# Fitting a minibinder to the acetyltransferase YpeA

How does a small protein grip a surface with so little side chain to hold? This site on the bacterial acetyltransferase YpeA is largely helical and rich in alanine and glycine, with a few larger hydrophobic groups among polar and charged ones.

Target sequence: MKIRPFQPADEAGVIALWQACGLTRPWNDPHRDIQRKLGEQPELFLVATGADGALLGSAMVGFDGHRGWVYYLAVSPDHRRMAIGRALMHEAERLLTERGCPKINLLVRSSNAEVVAFYRRLGYTQDDVISLGRRLIHDT

Starting minibinder, 63 residues: MKEEVREAFEGFKAFIRKEGATKRQIKDASSLFSRAMRALIKQNGDDPDAIKLLDEKVAKLLE

Backbone model:
């Protein structure tokens, strides 16, 4: 397994993975999300590939100058999800630490206990905050 | 799972023919999508009608 930056040739496979994993939203166009990320620290947009080059997972990582963020952590359900997910998060942590990032934030739907448990095994804890958002651009 | 398959497939179809994707890339991405969806269907009741719908949709896309 190899973890490397996203390349444009990966896009179709990454979107297939995101769609199959239920990570897309009606109000977000995944192609537009990728295009925006290619303009902002594209070297932190990660993919995991097998020995034959098959796409196994993704993680969209960013550092906003204050905190690191991880979005679109996706692992193919037909592969060893825990090991691939752990490897992607370890690489995100390494890359962010290298940039002087002191902490990673991420958001998980409260109803997704399985994903919460995954992150807790990796040492992530719930912050005492409320997440608030406002839509600025409608992709659809 | 049939509705989840339909929704995921329509999203995949809408983006798979984006500018720059080759026929090989489309085929490889469709294979990944199919394998991932089959695993999810199997994990969530293994509904044969959902598998049939998935296979029909992917086959038509690759025509």
């Amino acid at each position: 397994m190899k973890i490397r930056p996203f390349q444009p040739a990966d896009e179709a496979g990454v979107i297939a993975l995101w769609q199959a994993c239920g990570l897309t939203r009606p109000w977000n166009d995944p192609h537009r999300d990728i295009q925006r990320k290619l303009g902002e620290q594209p070297e932190l947009f990660l993919v995991a590939t097998g020995a034959d080059g098959a796409l196994l997972g993704s993680a969209m990582v960013g550092f906003d100058g204050h905190r690191g963020w991880v979005y679109y952590l996706a692992v193919s359900p037909d592969h060893r999800r825990m090991a691939i997910g752990r490897a992607l998060m370890h690489e995100a942590e390494r890359l962010l630490t290298e940039r002087g990032c002191p902490k990673i934030n991420l958001l998980v739907r409260s109803s997704n206990a399985e994903v919460v448990a995954f992150y807790r095994r990796l040492g992530y804890t719930q912050d005492d905050v409320i997440s608030l958002g406002r839509r600025l651009i409608h992709d659809t | 799972m049939k509705e989840e398959v339909r929704e995921a497939f329509e999203g995949f179809k809408a983006f798979i023919r984006k500018e720059g994707a080759t026929k090989r890339q489309i085929k490889d991405a469709s294979s990944l999508f199919s394998r991932a969806m089959r695993a999810l269907i199997k994990q969530n009741g293994d509904d044969p009608d959902a598998i049939k719908l998935l296979d029909e949709k992917v086959a038509k896309l690759l025509e």

Every verdict on binding comes from a prediction of the interface, so structures and outcomes alike are computed rather than measured. Each step makes one or more swaps in the template, the best design so far. Residues belong to the binder unless marked as the target's.

## Both helices and the loop between them

Q: Would replacing the starting design with the F12→Y variant improve binding?

A: Yes, a large improvement is predicted. The start has no reliably modelled placement, whereas the variant settles with Y12 against target A16 and Q19. Tyrosine keeps the ring and adds a hydroxyl, which may suit a patch combining a methyl group with a polar amide. Y12 enters the template.

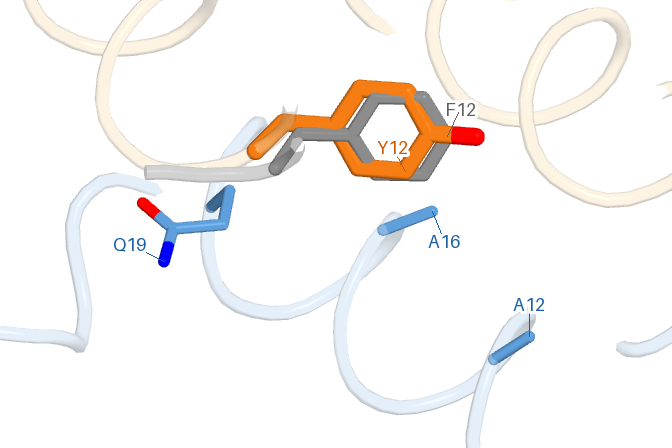
F12→Y beside target A12, A16 and Q19, with the old side chain gray, the new one orange and target residues blue. These views use one predicted model apiece and draw its polar contacts as dashes; the text follows the consensus of the predictions, so the two can differ.

Q: Would leaving out E19→L + L40→V mean missing a better binder?

A: No, predicted binding falls sharply. In the template, loop residue E19 hydrogen-bonds to target H31, despite the like charge of target E11 nearby, and L40 in helix 2 rests on target P77. The variant has no dependable pose. Leucine cannot make that bond and valine has less reach, so either swap could be responsible.

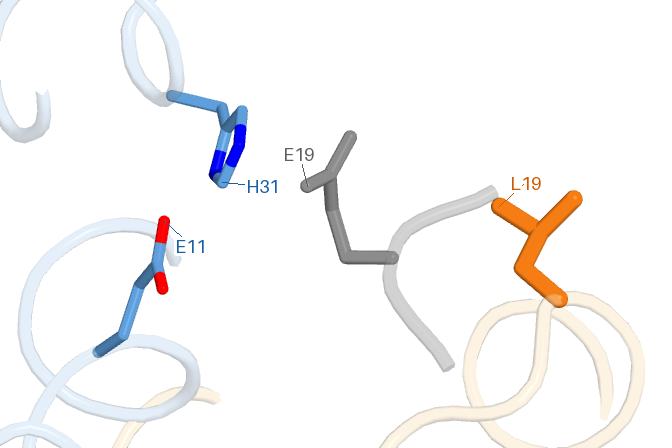
E19→L laid onto the earlier pose, near target E11 and H31.

Q: Should G11→A + L32→K raise or lower binding relative to the template?

A: Lower it greatly, by prediction. G11 in helix 1 only grazes target Q19, but L32 in helix 2 nestles against target G13, A16, L17 and L55. No convincing complex remains, perhaps because lysine brings charge into that nonpolar patch, though the added methyl at position 11 may also matter.

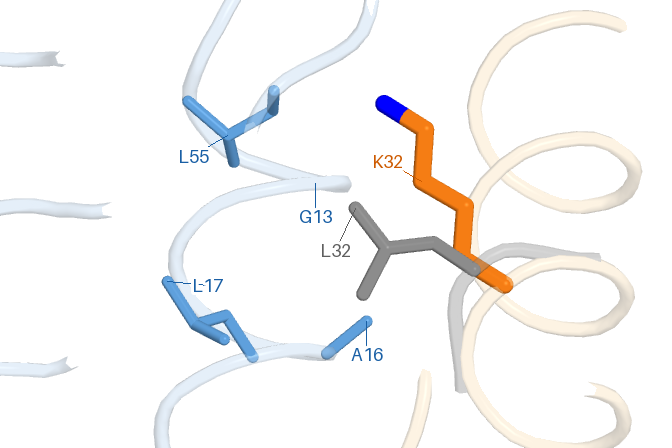
L32→K overlaid on the earlier pose, with target G13, A16, L17 and L55.

Q: Would F15→Y + L40→R make a better template?

A: Yes, modelled binding improves. In helix 1, the ring at position 15 keeps target I15 and H31 and trades target E11 for P30. Position 40 leaves target P77 and hydrogen-bonds to the backbone of target A20. Meanwhile L32 loses target A16, and both the R35 salt bridge and the A39 contact with target D78 disappear. Neither swap can be credited alone, and both carry forward.

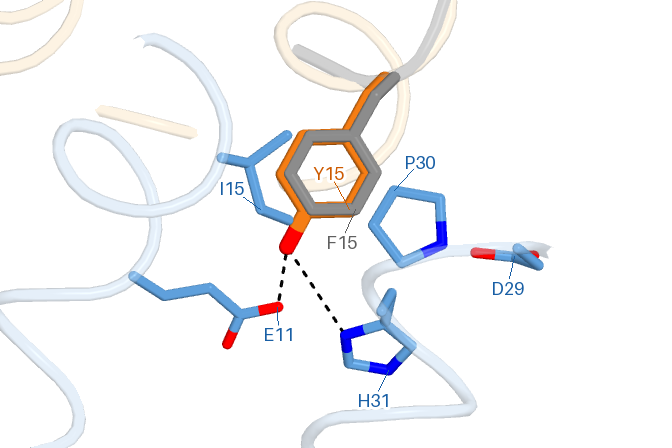
F15→Y among target E11, I15, P30 and H31.

Q: Would skipping Y12→Q + Y15→L mean overlooking an improvement?

A: No, expected binding is far weaker. Q12 makes a backbone hydrogen bond to target Q19 in place of the ring's packing, and L15 meets target A12 instead of I15, P30 and H31. New contacts from G11, K18 and L32 apparently cannot replace two broad aromatic surfaces.

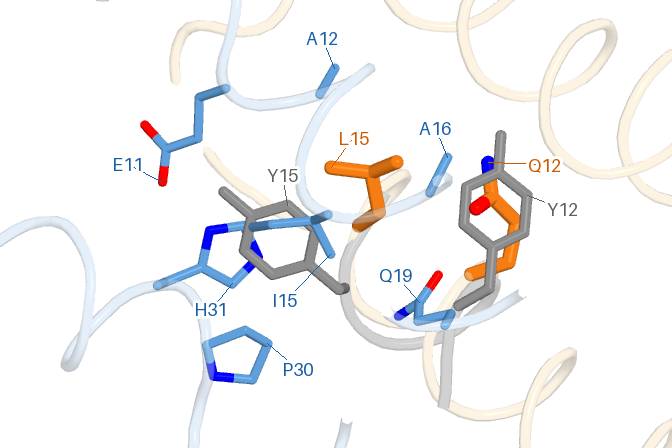
Y12→Q + Y15→L with target A12, I15, A16, Q19 and H31.

## Positions 15, 16, 32 and 36

Q: Which way would A36→W move binding?

A: Far down, the prediction says. A36 in helix 2 lies against target P77, and with tryptophan there the binder finds no credible placement. The space probably fits a methyl group much better than a double ring.

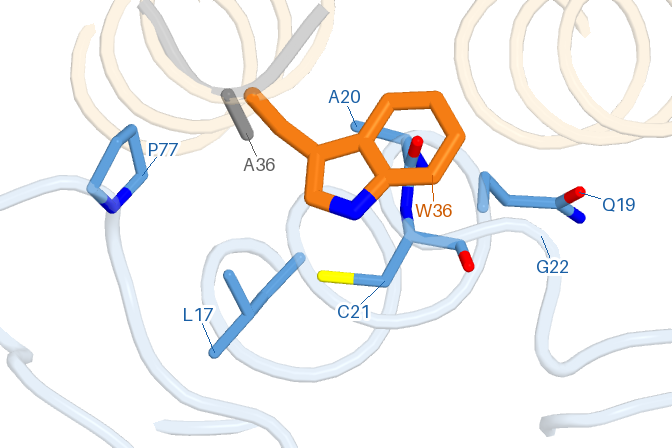
A36→W laid onto the earlier pose, near target L17, A20 and P77.

Q: Would adopting Y15→N + A36→F improve the template?

A: No, it is a large predicted setback. N15 retains target P30 and makes a backbone hydrogen bond to target H31, but loses target I15. F36 adds target L17, A20 and S76, and K18 gains a salt bridge to target D29, while L32 loses target G13 and L55. Both the missing tyrosine and crowding near L32 may contribute.

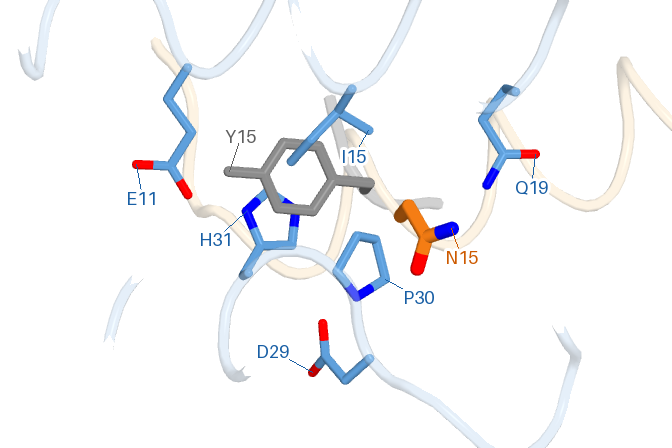
Y15→N beside target I15, P30 and H31.

Q: Is a better binder lost by setting I16→N aside?

A: No, computed binding drops steeply. I16 in helix 1 covers target A12, whereas asparagine holds no lasting contact. G11 gains a backbone hydrogen bond to target Q19, seemingly a poor exchange for that nonpolar cover.

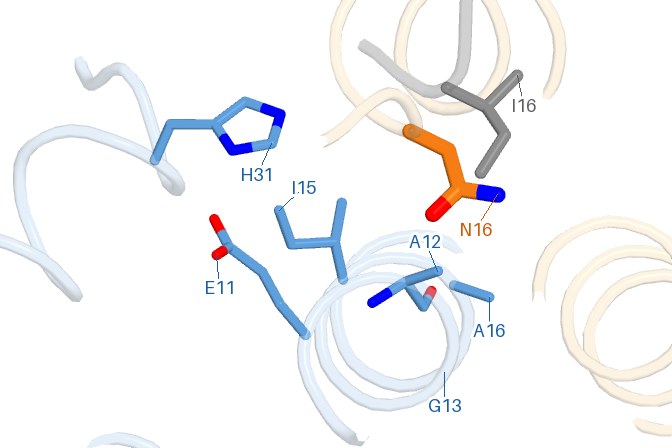
I16→N near target A12, I15 and A16.

Q: Would I16→Y + L32→K strengthen or weaken binding?

A: Weaken it greatly, as modelled. The template sets I16 on target A12 and L32 on target G13, L17 and L55, but the variant cannot be placed reliably. Both variants carrying K32 fare badly, which suggests a cost for burying charge, although neither isolates it.

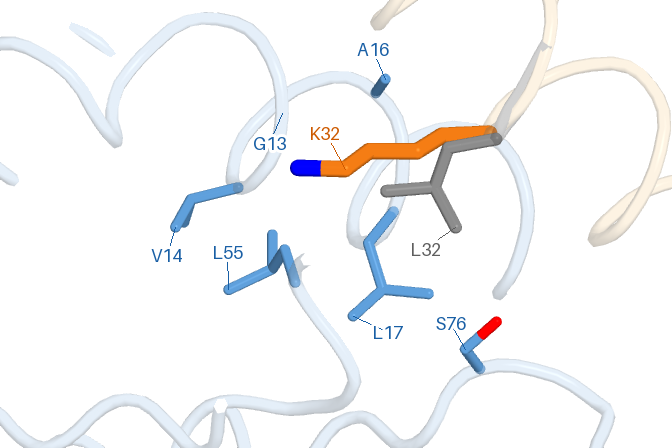
L32→K overlaid on the earlier pose, among target G13, L17 and L55.

Q: Would switching to L32→R + A36→E be an advance?

A: No, a major setback is expected. Two nonpolar contacts, L32 with the patch around target L17 and A36 with target P77, give way to an uncertain pose. Charged groups shed water reluctantly, and these surfaces probably offer little in return.

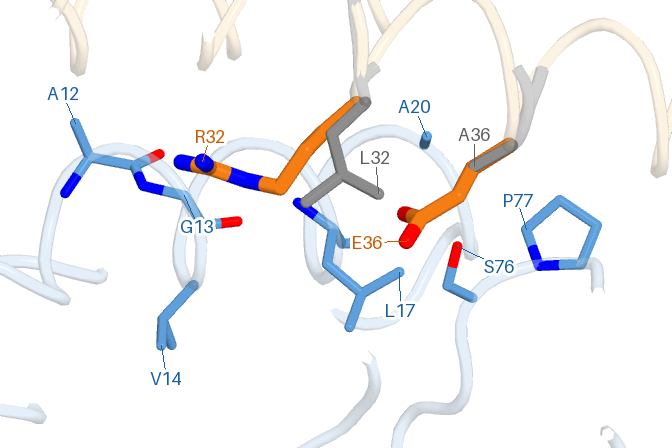
L32→R + A36→E laid onto the earlier pose, with target G13, L17 and P77.

## Along helix 2 and the rim

Q: Would dropping R35→L + M37→E sacrifice a better binder?

A: No, predicted binding is much poorer. R35 only brushes target S76 and P77, while M37 leans on target A20. The variant has no trustworthy placement. A carboxylate facing the target's alanine is a plausible cause, but losing arginine may count too.

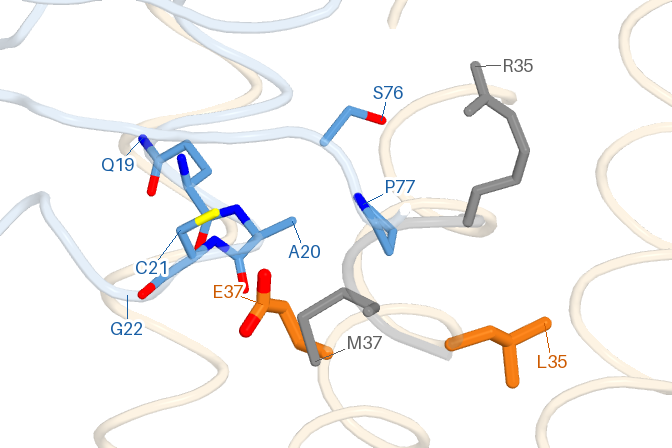
R35→L + M37→E overlaid on the earlier pose, near target A20, S76 and P77.

Q: Is binding likely to rise or fall with G11→Y + Q43→Y?

A: It is predicted to fall a long way. Y11 skims target Q19 just as glycine does. In helix 2, Q43 grazes target R81 and E114, and Y43 only the latter. R35 regains its salt bridge to target D78, so the contacts do not explain the decline.

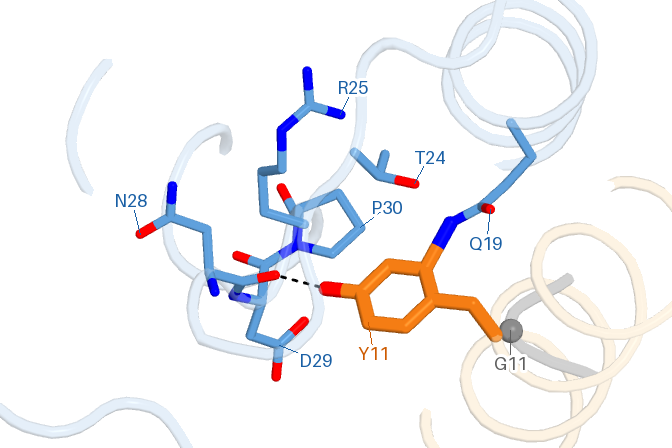
G11→Y with target Q19, T24, R25 and P30.

Q: Would trading the template for R35→M + A36→K help?

A: No, modelled binding suffers badly. R35 lightly meets the target's S76 and P77 loop and A36 sits on that proline, but the variant lacks a settled pose. Lysine may be too long and polar for position 36, though the two swaps cannot be separated here.

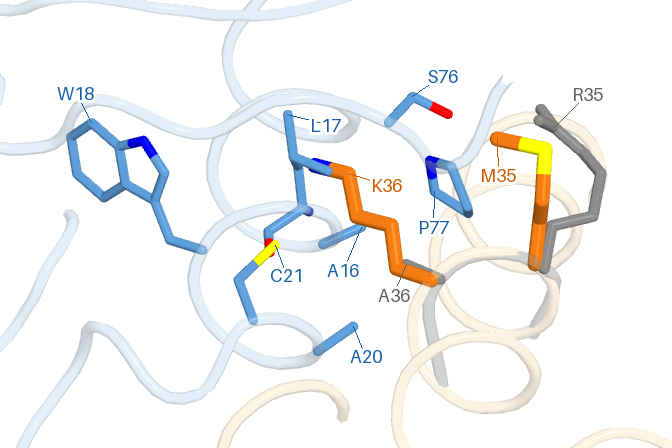
R35→M + A36→K laid onto the earlier pose, beside target L17, S76 and P77.

Q: Would passing over F33→W mean missing a gain?

A: No, a steep loss is predicted. F33 spans target A16, Q19 and A20, and tryptophan leaves the binder without a reliable fit. Aromatic character alone seems insufficient, and ring size and shape probably matter.

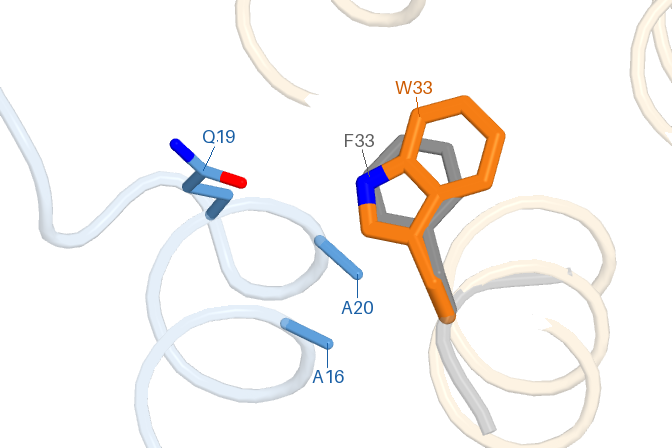
F33→W beside target A16, Q19 and A20.

Q: Would F33→P raise or lower binding?

A: Lower it severely, by computation. The ring's contacts with target A16, Q19 and A20 again give way to an uncertain placement. Proline offers less surface and, lacking a backbone NH, may also distort helix 2.

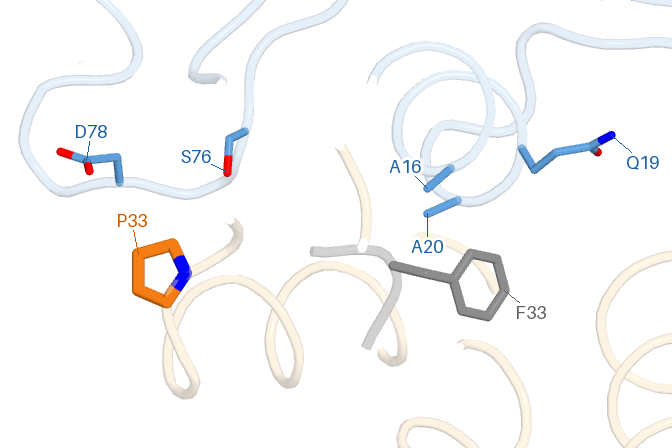
F33→P overlaid on the earlier pose, with target A16, Q19 and A20.

## On and around the contact face

Q: Would R17→E improve on the template?

A: Yes, predicted binding improves. Neither side chain at this helix 1 position keeps steady contact with the target, although Y15 gains target A12. The charge reversal may act indirectly, but the contacts leave the reason open. E17 joins the template.

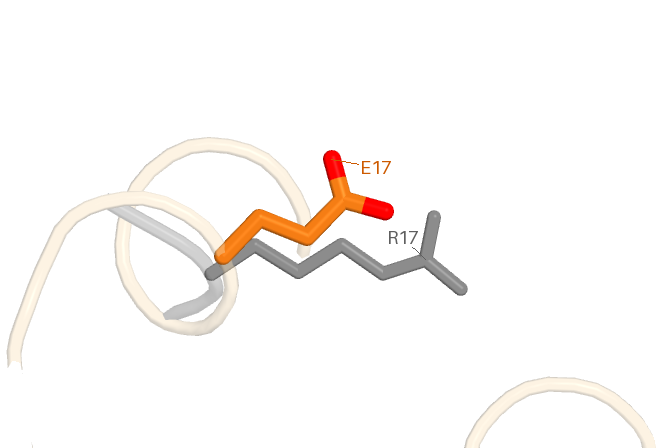
R17→E, with no target residue close enough to draw.

Q: Would omitting A36→F on its own cost a better binder?

A: No, expected binding declines sharply. Position 36 exchanges target P77 for A16, L17 and S76, while L32 loses target G13, L17 and L55. G11 and Y15 gain hydrogen bonds, and E19 approaches the like charge of target E11. The ring appears to displace L32, its neighbor one helical turn away.

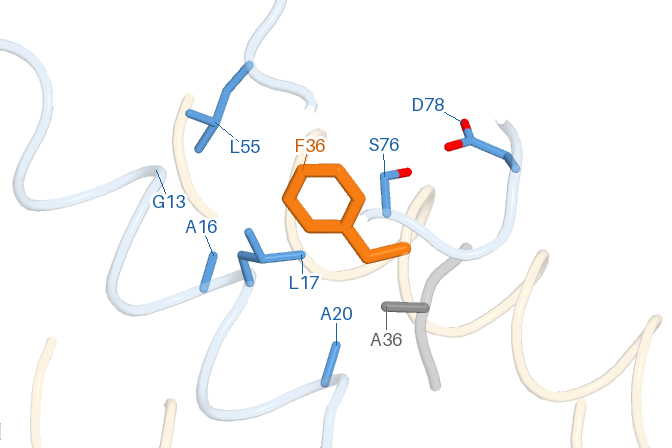
A36→F among target A16, L17, L55 and S76.

Q: Should A29→L push binding up or down?

A: Down, in the prediction. Both side chains reach target A12 from helix 2, but with leucine E19 loses target H31 and L32 loses target L55, even as Y15 hydrogen-bonds to target E11. The extra bulk may shift how the binder sits.

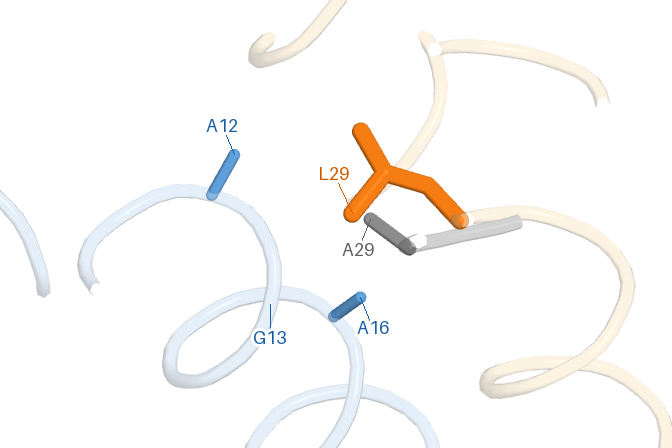
A29→L beside target A12, G13 and A16.

## The whole interface

The best design overall carries F12→Y + F15→Y + R17→E + L40→R. It has a confidently modelled interface and is predicted to bind far better than the start.

Final sequence: MKEEVREAFEGYKAYIEKEGATKRQIKDASSLFSRAMRARIKQNGDDPDAIKLLDEKVAKLLE

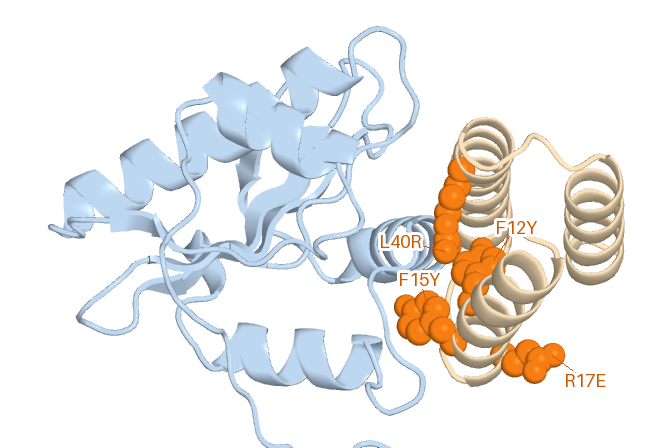
The final complex, with the target pale blue, the binder pale orange and side chains that differ from the start as orange spheres.

The predictions favor aromatic rings along the target helix: Y12 on target A16 and Q19, Y15 on target E11, A12 and I15 and nearby H31, and F33 on target A16, Q19 and A20. They favor nonpolar L32 against target G13, L17 and L55, M37 against target A20, and small alanines at 29, facing target A12, and at 36, which shares target P77 with A39.

Isoleucine is preferred to asparagine at 16, and glutamate to arginine at 17. E19 meets target H31 and R40 reaches the backbone of target A20, though positions 15, 19, 32, 37 and 40 are tested only in paired swaps. The predictions argue against bulk at 29 or 36, tryptophan or proline at 33, removing both tyrosine rings, and probably charge at 32, 36 or 37.